The surface this binder covers is a largely hydrophobic stretch of β-strands, edged by loops and a few charged residues, on the C-terminal cupin domain of a type II phosphomannose isomerase from Aquabacterium.

Target sequence: MSPTDLPAAAHLDEAEQRPWGSFEVLAERPAIKLKRLDVQPGARLSLQRHRLRHEHWFVIDGLAEVEVDGTPCTLGPGDSINVPLGAWHRLANIGQGPLTLIEIQTGSGLREDDIERAADDYGRHLPGAAS

Starting binder: LEERAREVSEMLDRGIEEVEEEIEEEDDEDDRFKLKILRILRKWLRYMRENGKLNEQSFDFFKFVIPLIMD

Modelled complex:
């Protein structure tokens, strides 16, 4: 299994499934959380922002388009970008294969419900949508 | 690039060895979790190195993340 020498989403008990792919928390401290995101080809996360955290994204493999406050940037393996506190941002897999990236969260509140969505291909930004 | 890749690889190997020694002295869940994540990072570094995907940003990333896991 050479293409899967990387820790993959195949560890389903630890990874949380989402319509765009999955994520897994790799490390967690009171002010720092490290996550792996696996995004399916052609999928994108919601346009979102957070009140209490900064984010740094580092691409392991694949090709990402990252929009921060309306400014798009293309990231390939080894590239990274900072998402400032409160910035509207959206991650998209614009490549033909899976996108794997690491997200570092820092801040005073790293709760998963610290999220505001403005647009979501899956309707999760609407009132009454499941979290 | 090769010198920096070796530097980061040695940093990861040293961190893993340190946690392995701590587990031998007093095995706990926090150290086992650190070891798991460091080994995952080592696999990713090897993957990126073997596929020519390392650059200055990747070296900065590993230098930042490894101490975070170790702390």
């Amino acid at each position: 299994m050479s293409p899967t020498d990387l820790p993959a989403a195949a560890h389903l008990d630890e990874a949380e499934q989402r319509p765009w792919g999955s994520f897994e928390v790799l490390a967690e401290r009171p002010a720092i959380k490290l996550k792996r995101l696996d995004v399916q080809p052609g999928a994108r996360l919601s346009l979102q922002r957070h009140r209490l955290r900064h984010e740094h994204w580092f691409v392991i493999d694949g090709l990402a388009e990252v929009e921060v406050d309306g400014t798009p940037c293309t990231l390939g393996p080894g590239d990274s970008i900072n998402v400032p506190l409160g910035a509207w941002h959206r991650l998209a897999n614009i490549g033909q294969g899976p996108l794997t990236l690491i997200e570092i969260q820092t801040g005073s509140g790293l709760r998963e419900d610290d999220i505001e969505r403005a647009a979501d291909d899956y309707g999760r930004h609407l009132p009454g949508a499941a979290s | 690039l090769e010198e920096r890749a070796r530097e980061v690889s040695e940093m990861l190997d040293r961190g893993i060895e340190e946690v392995e020694e701590e587990i031998e002295e007093e095995d706990d869940e926090d150290d086992r979790f650190k070891l798991k994540i460091l080994r995952i990072l080592r696999k990713w570094l090897r993957y990126m190195r073997e596929n020519g995907k390392l650059n200055e940003q990747s070296f900065d990333f590993f230098k930042f993340v490894i101490p975070l896991i170790m702390d």

The 71-residue minibinder lays its second and third helices across target residues including Phe58, Ile60, Ile102 and Ile104. Every structure here, and every gain, loss or tie, is computed rather than measured. Each variant is built on, and compared with, the best design so far, called the template.

What does M48L do to predicted binding strength?

Result: It increases greatly. In helix 2, Met48 rests against target Phe58 and Ile60; leucine keeps Phe58 and trades Ile60 for Pro77. The branched, less flexible side chain may fit this hydrophobic spot better, though contacts also change elsewhere. This variant becomes the template.

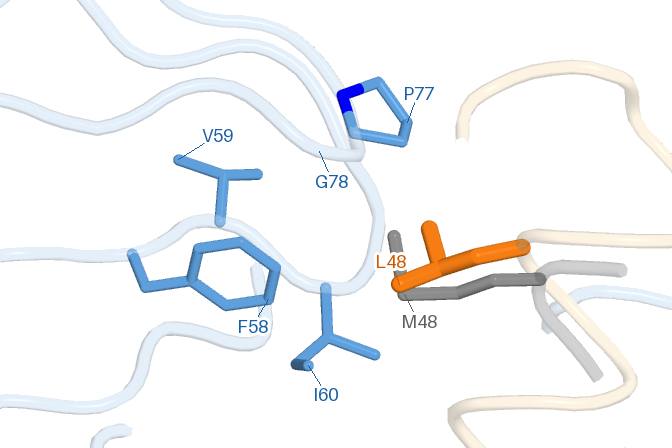
M48L beside target Phe58, Ile60 and Pro77, with the old side chain gray, the new one orange and target residues blue. The close-ups each come from a single predicted structure, whose polar contacts are dashed; some don't hold up in repeat predictions, and the text doesn't count them.

Does K36R/D60R improve the predicted binding?

Result: No, the variant is expected to bind far worse. Binder Lys36 touches target Leu12, whereas neither new arginine finds a steady partner, and the pose shifts. Added positive charge might contribute, but the edits cannot be separated here. The template stays.

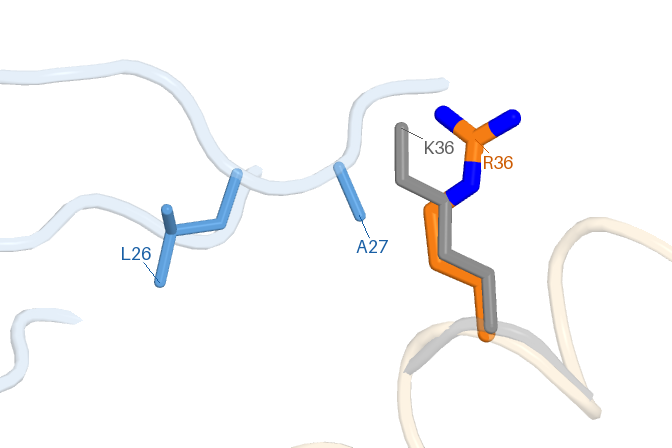
K36R near target Leu26 and Ala27, with the old binder laid onto the new pose.

Following I37V/N51R, how does the binder compare with the template?

Result: It is predicted to bind better. In helix 2, Ile37 meets target Leu26, while the smaller valine meets target Leu34. Binder Arg51 only grazes target Asp5. The pose shifts and binder Asp30 gains a salt bridge to target Arg29, so reseating may explain the benefit. Both edits carry forward.

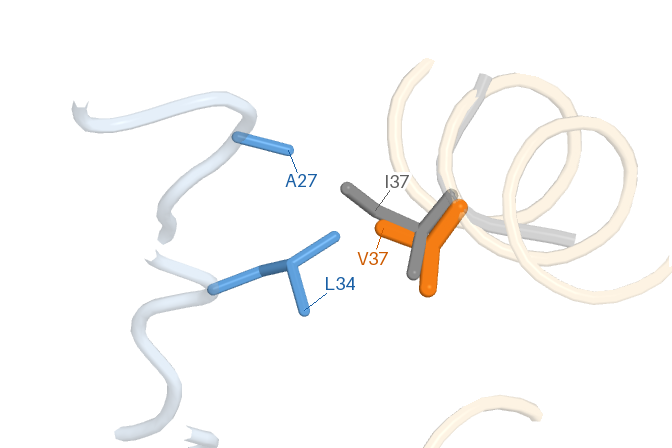
I37V near target Ala27 and Leu34, with the old binder superposed on the new pose.

How does F33M affect computed binding strength?

Result: It decreases. Phe33, in helix 2, spreads over target Ala27, Glu28, Arg29 and Ile32, and methionine keeps only Ala27. A broad ring probably covers this patch better than a thin, flexible chain. The template keeps phenylalanine.

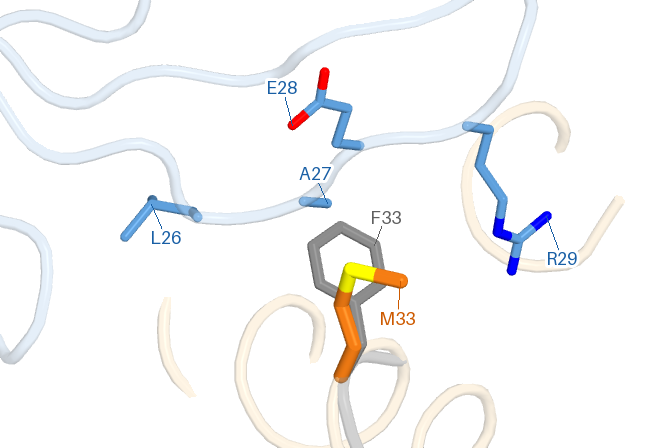
F33M by target Ala27, Glu28 and Arg29, with the old binder overlaid on the new pose.

Does L1D/W44T make for a better binder?

Result: Yes, predicted binding goes up. Binder position 1 has no lasting target contact either way. In helix 2, Thr44 keeps tryptophan's contacts with target Pro7, Ile60 and Ile102, gives up Leu26 and Leu34, and adds Phe58. A compact residue may let the helix settle more comfortably, though neither edit is tested alone. Both join the template.

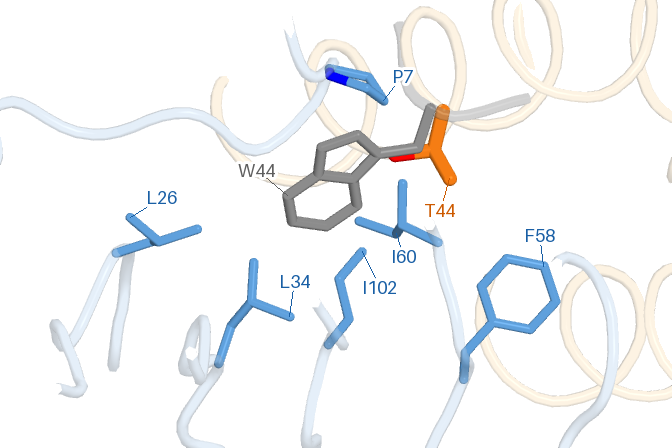
W44T among target Pro7, Leu26, Leu34, Phe58, Ile60 and Ile102.

After F64W, where does the binder stand against the template?

Result: It is predicted to bind comparably. Phe64, in helix 3, leans on target His56, and tryptophan also reaches Ile104. Meanwhile binder Phe61 loses target Ser80, so the larger ring may just exchange one contact for another. The edit is not kept.

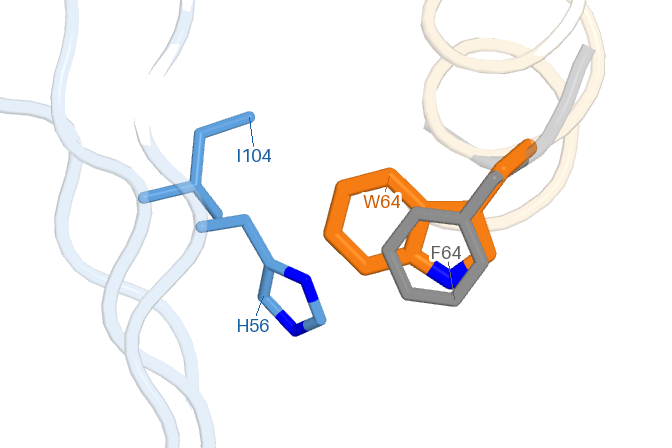
F64W with target His56 and Ile104.

What is the impact of E20I/D30E on modelled binding strength?

Result: It decreases. Position 20, in helix 1, makes no steady target contact, and binder Glu30 preserves aspartate's salt bridge to target Arg29. Binder Ile40 and Ile69 lose target Ala8 and Ile32 respectively, but the contacts offer no clear cause. Neither edit is retained.

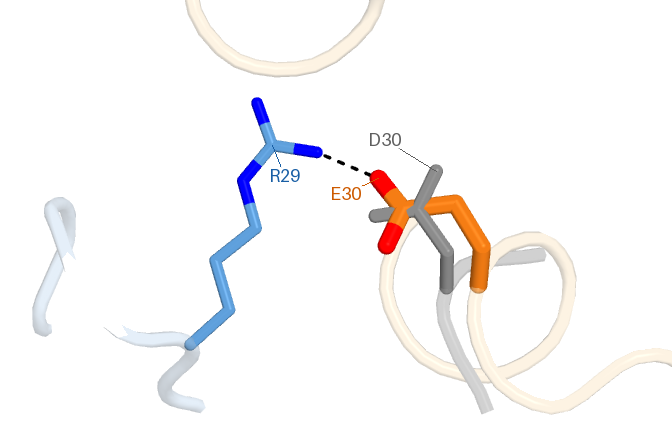
D30E beside target Arg29.

Does D60R alone strengthen predicted binding?

Result: No, it stays about the same. Neither aspartate nor arginine at this helix 3 position holds on to the target, which may be why reversing the charge is tolerated. The earlier K36R/D60R loss may therefore depend on the other edit or on that older template. Binder Asp60 stays.

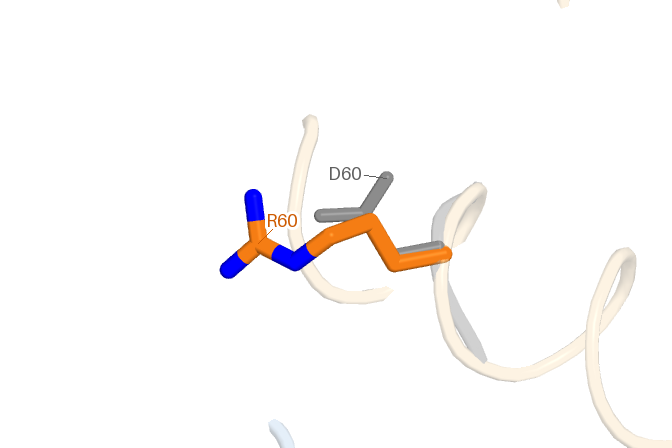
D60R, with no target residue close enough to draw.

With K34Q/F64W, how does the variant compare?

Result: It is expected to bind about as well as the template. Binder position 34 merely brushes target Arg29, as lysine or as glutamine. Trp64 again adds target Ile104 to His56 without evident profit. The template is unchanged.

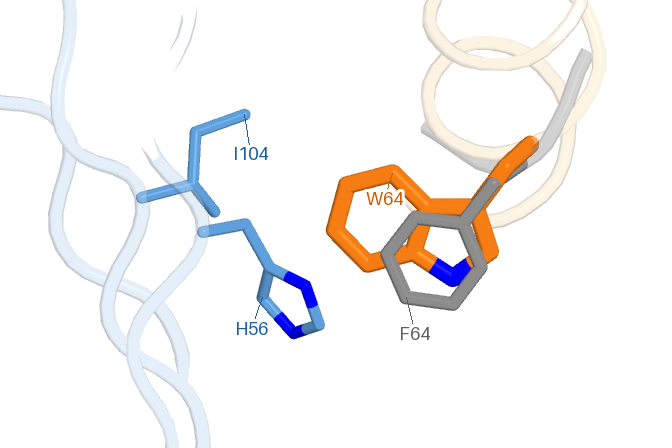
F64W next to target His56 and Ile104.

What effect does D30E/F64W have on computed binding strength?

Result: It is essentially unaffected. Either acid at binder position 30 pairs with target Arg29, and Trp64 repeats its extra contact. The salt bridge seems to tolerate the longer acid, which casts some suspicion on E20I in the earlier pair. Neither edit advances.

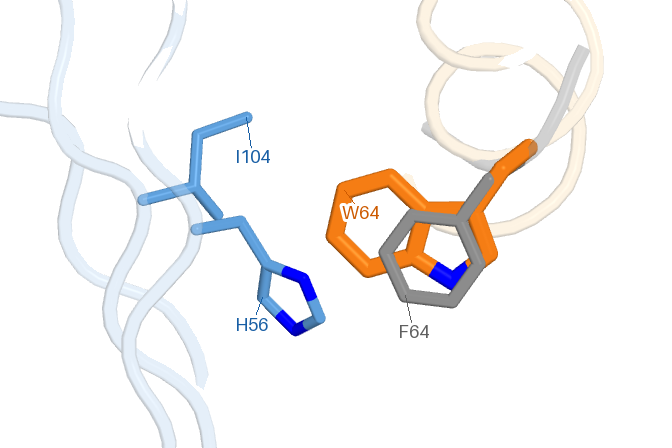
F64W alongside target His56 and Ile104.

Does K34L/Y47S help the binder?

Result: No, it is predicted to bind far worse. Tyr47, in helix 2, lies against target Met1, Leu6, Pro7 and Ile60, and the small, polar serine holds none of them. Binder Leu34 gives up only a glancing touch on target Arg29. Losing the ring is the likelier cause, although it is not isolated. The template stands.

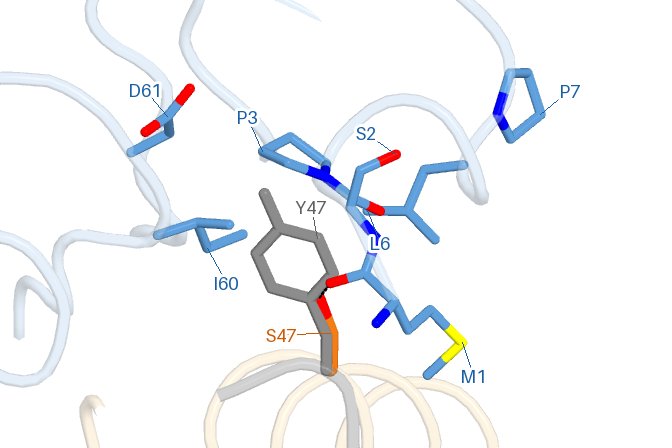
Y47S near target Met1, Leu6, Pro7 and Ile60.

Following I23A/F64W, how does the binder fare against the template?

Result: Its modelled binding is comparable. Position 23, in helix 1, has no steady target partner before or after, and Trp64 once more spans target His56 and Ile104. Extra bulk there still appears to buy nothing, and both edits are dropped.

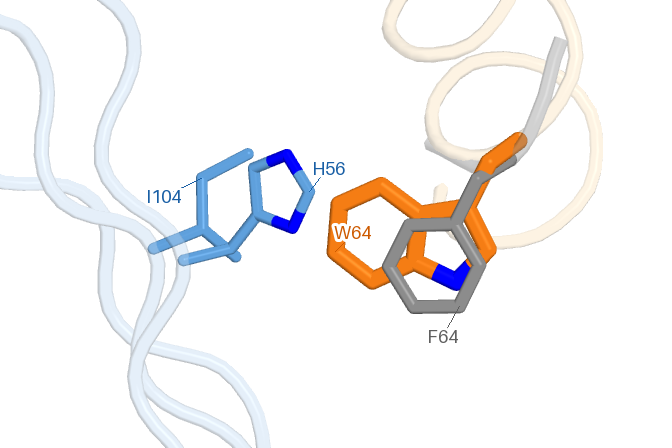
F64W, shown with target His56 and Ile104.

How does D30E/K36R change predicted binding strength?

Result: It hardly moves. Binder Glu30 keeps the salt bridge, while Arg36 in helix 2 keeps lysine's hydrogen bond to the backbone of target Leu26 and also touches Ala27. Both swaps conserve charge and, on this template, apparently function too. Neither is adopted.

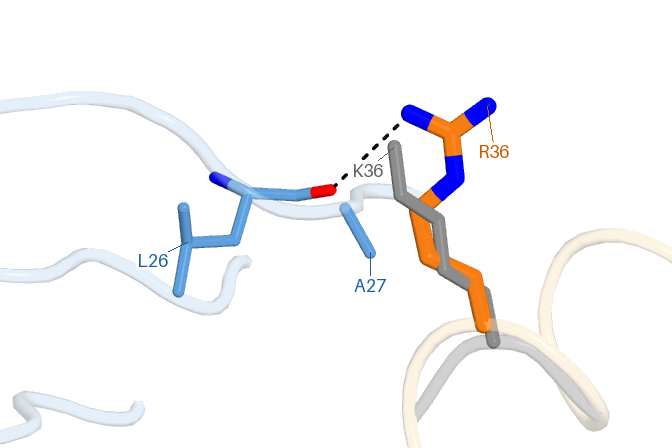
K36R beside target Leu26 and Ala27.

Is F33W/I40Y expected to tighten binding?

Result: No, computed binding is worse. Binder Trp33 leaves phenylalanine's patch around target Ala27 for His11 and Glu14. Ile40, in helix 2, contacts target Ala8, Leu26 and Leu34; tyrosine keeps only Leu26 of these but finds new partners, including a hydrogen bond to target Arg36. Neighbouring binder residues lose contacts, suggesting that one or both larger rings disturb the helix's fit. The template remains.

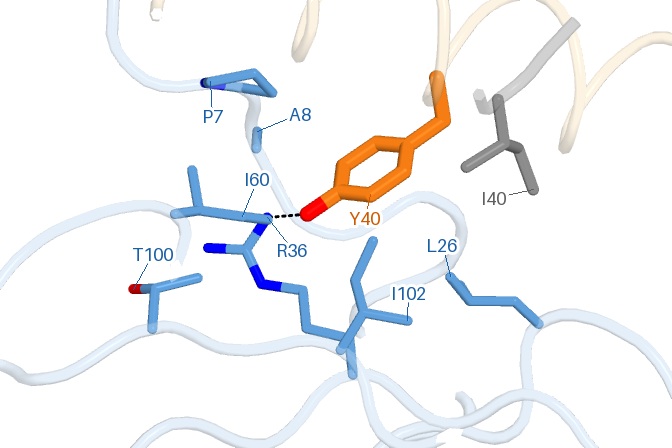
I40Y among target Pro7, Leu26, Arg36, Ile60 and Ile102.

After F61L, how does the variant compare with the template?

Result: It is predicted to bind far worse. Phe61, in helix 3, sits on target Phe58, Ser80 and Ile104. With leucine the binder cannot be placed reliably, so there are no new contacts to read. Hydrophobicity alone seems insufficient; the ring's size and flatness probably matter. The edit is discarded.

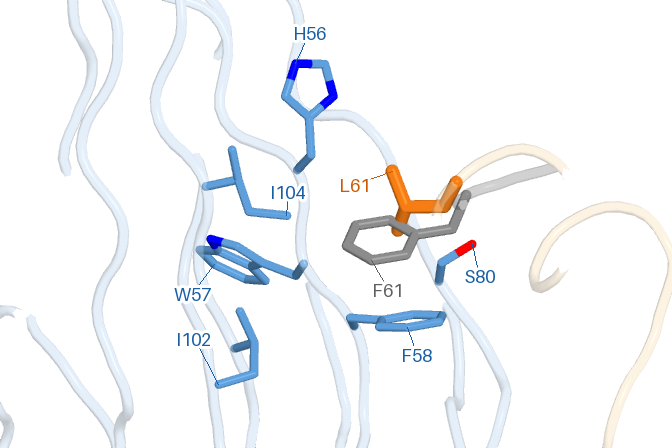
F61L near target Phe58, Ser80 and Ile104.

What does L68W do to modelled binding strength?

Result: It falls sharply. Leu68, in helix 3, touches target Ile32 and hydrogen-bonds through its backbone to target Arg29. Tryptophan keeps Ile32 but loses that bond, and binder Lys36, Ile40 and Lys43 also shed contacts. The bulky ring may wedge the binder out of position. Leucine stays.

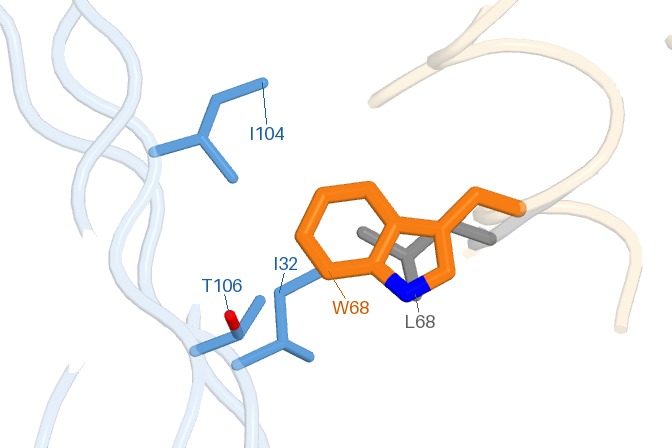
L68W by target Ile32, Ile104 and Thr106.

The best design overall carries L1D/I37V/W44T/M48L/N51R and is predicted to bind far better than the starting binder.

Final sequence: DEERAREVSEMLDRGIEEVEEEIEEEDDEDDRFKLKVLRILRKTLRYLRERGKLNEQSFDFFKFVIPLIMD

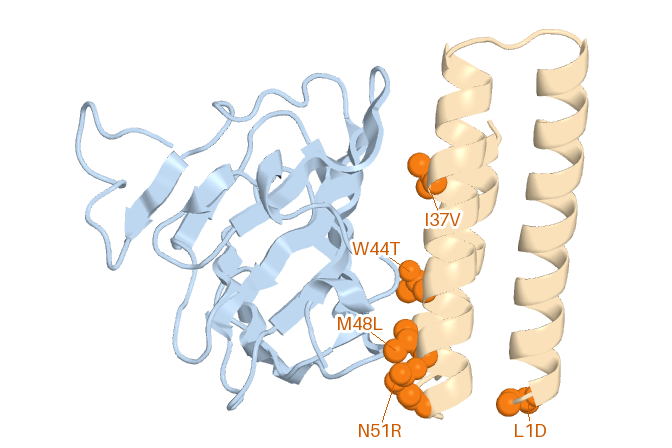
The whole final complex, with the target pale blue, the binder pale orange and side chains that differ from the start as orange spheres.

So what does this target want? The predictions favor a closely fitted, mostly hydrophobic centre around target Phe58, made by binder Phe61, Leu48 and a compact Thr44. Leucine is the only improvement shown by a single edit, and threonine's case rests on a pair. They also favor rings at binder Tyr47, against the target's N-terminal loop, and Phe33, over target Ala27 to Ile32. At the rim, the favored design offers target Arg29 an acid at position 30 and the backbone of Leu68, and offers the backbone of target Leu26 a basic side chain at position 36.

The predictions discourage removing the rings at binder positions 33, 47 and 61, putting tryptophan at 68, or enlarging 33 and 40 together. Binder positions 60 and 64 accept the single edits tried without predicted gain: on this surface, fit appears to count for more than added contact.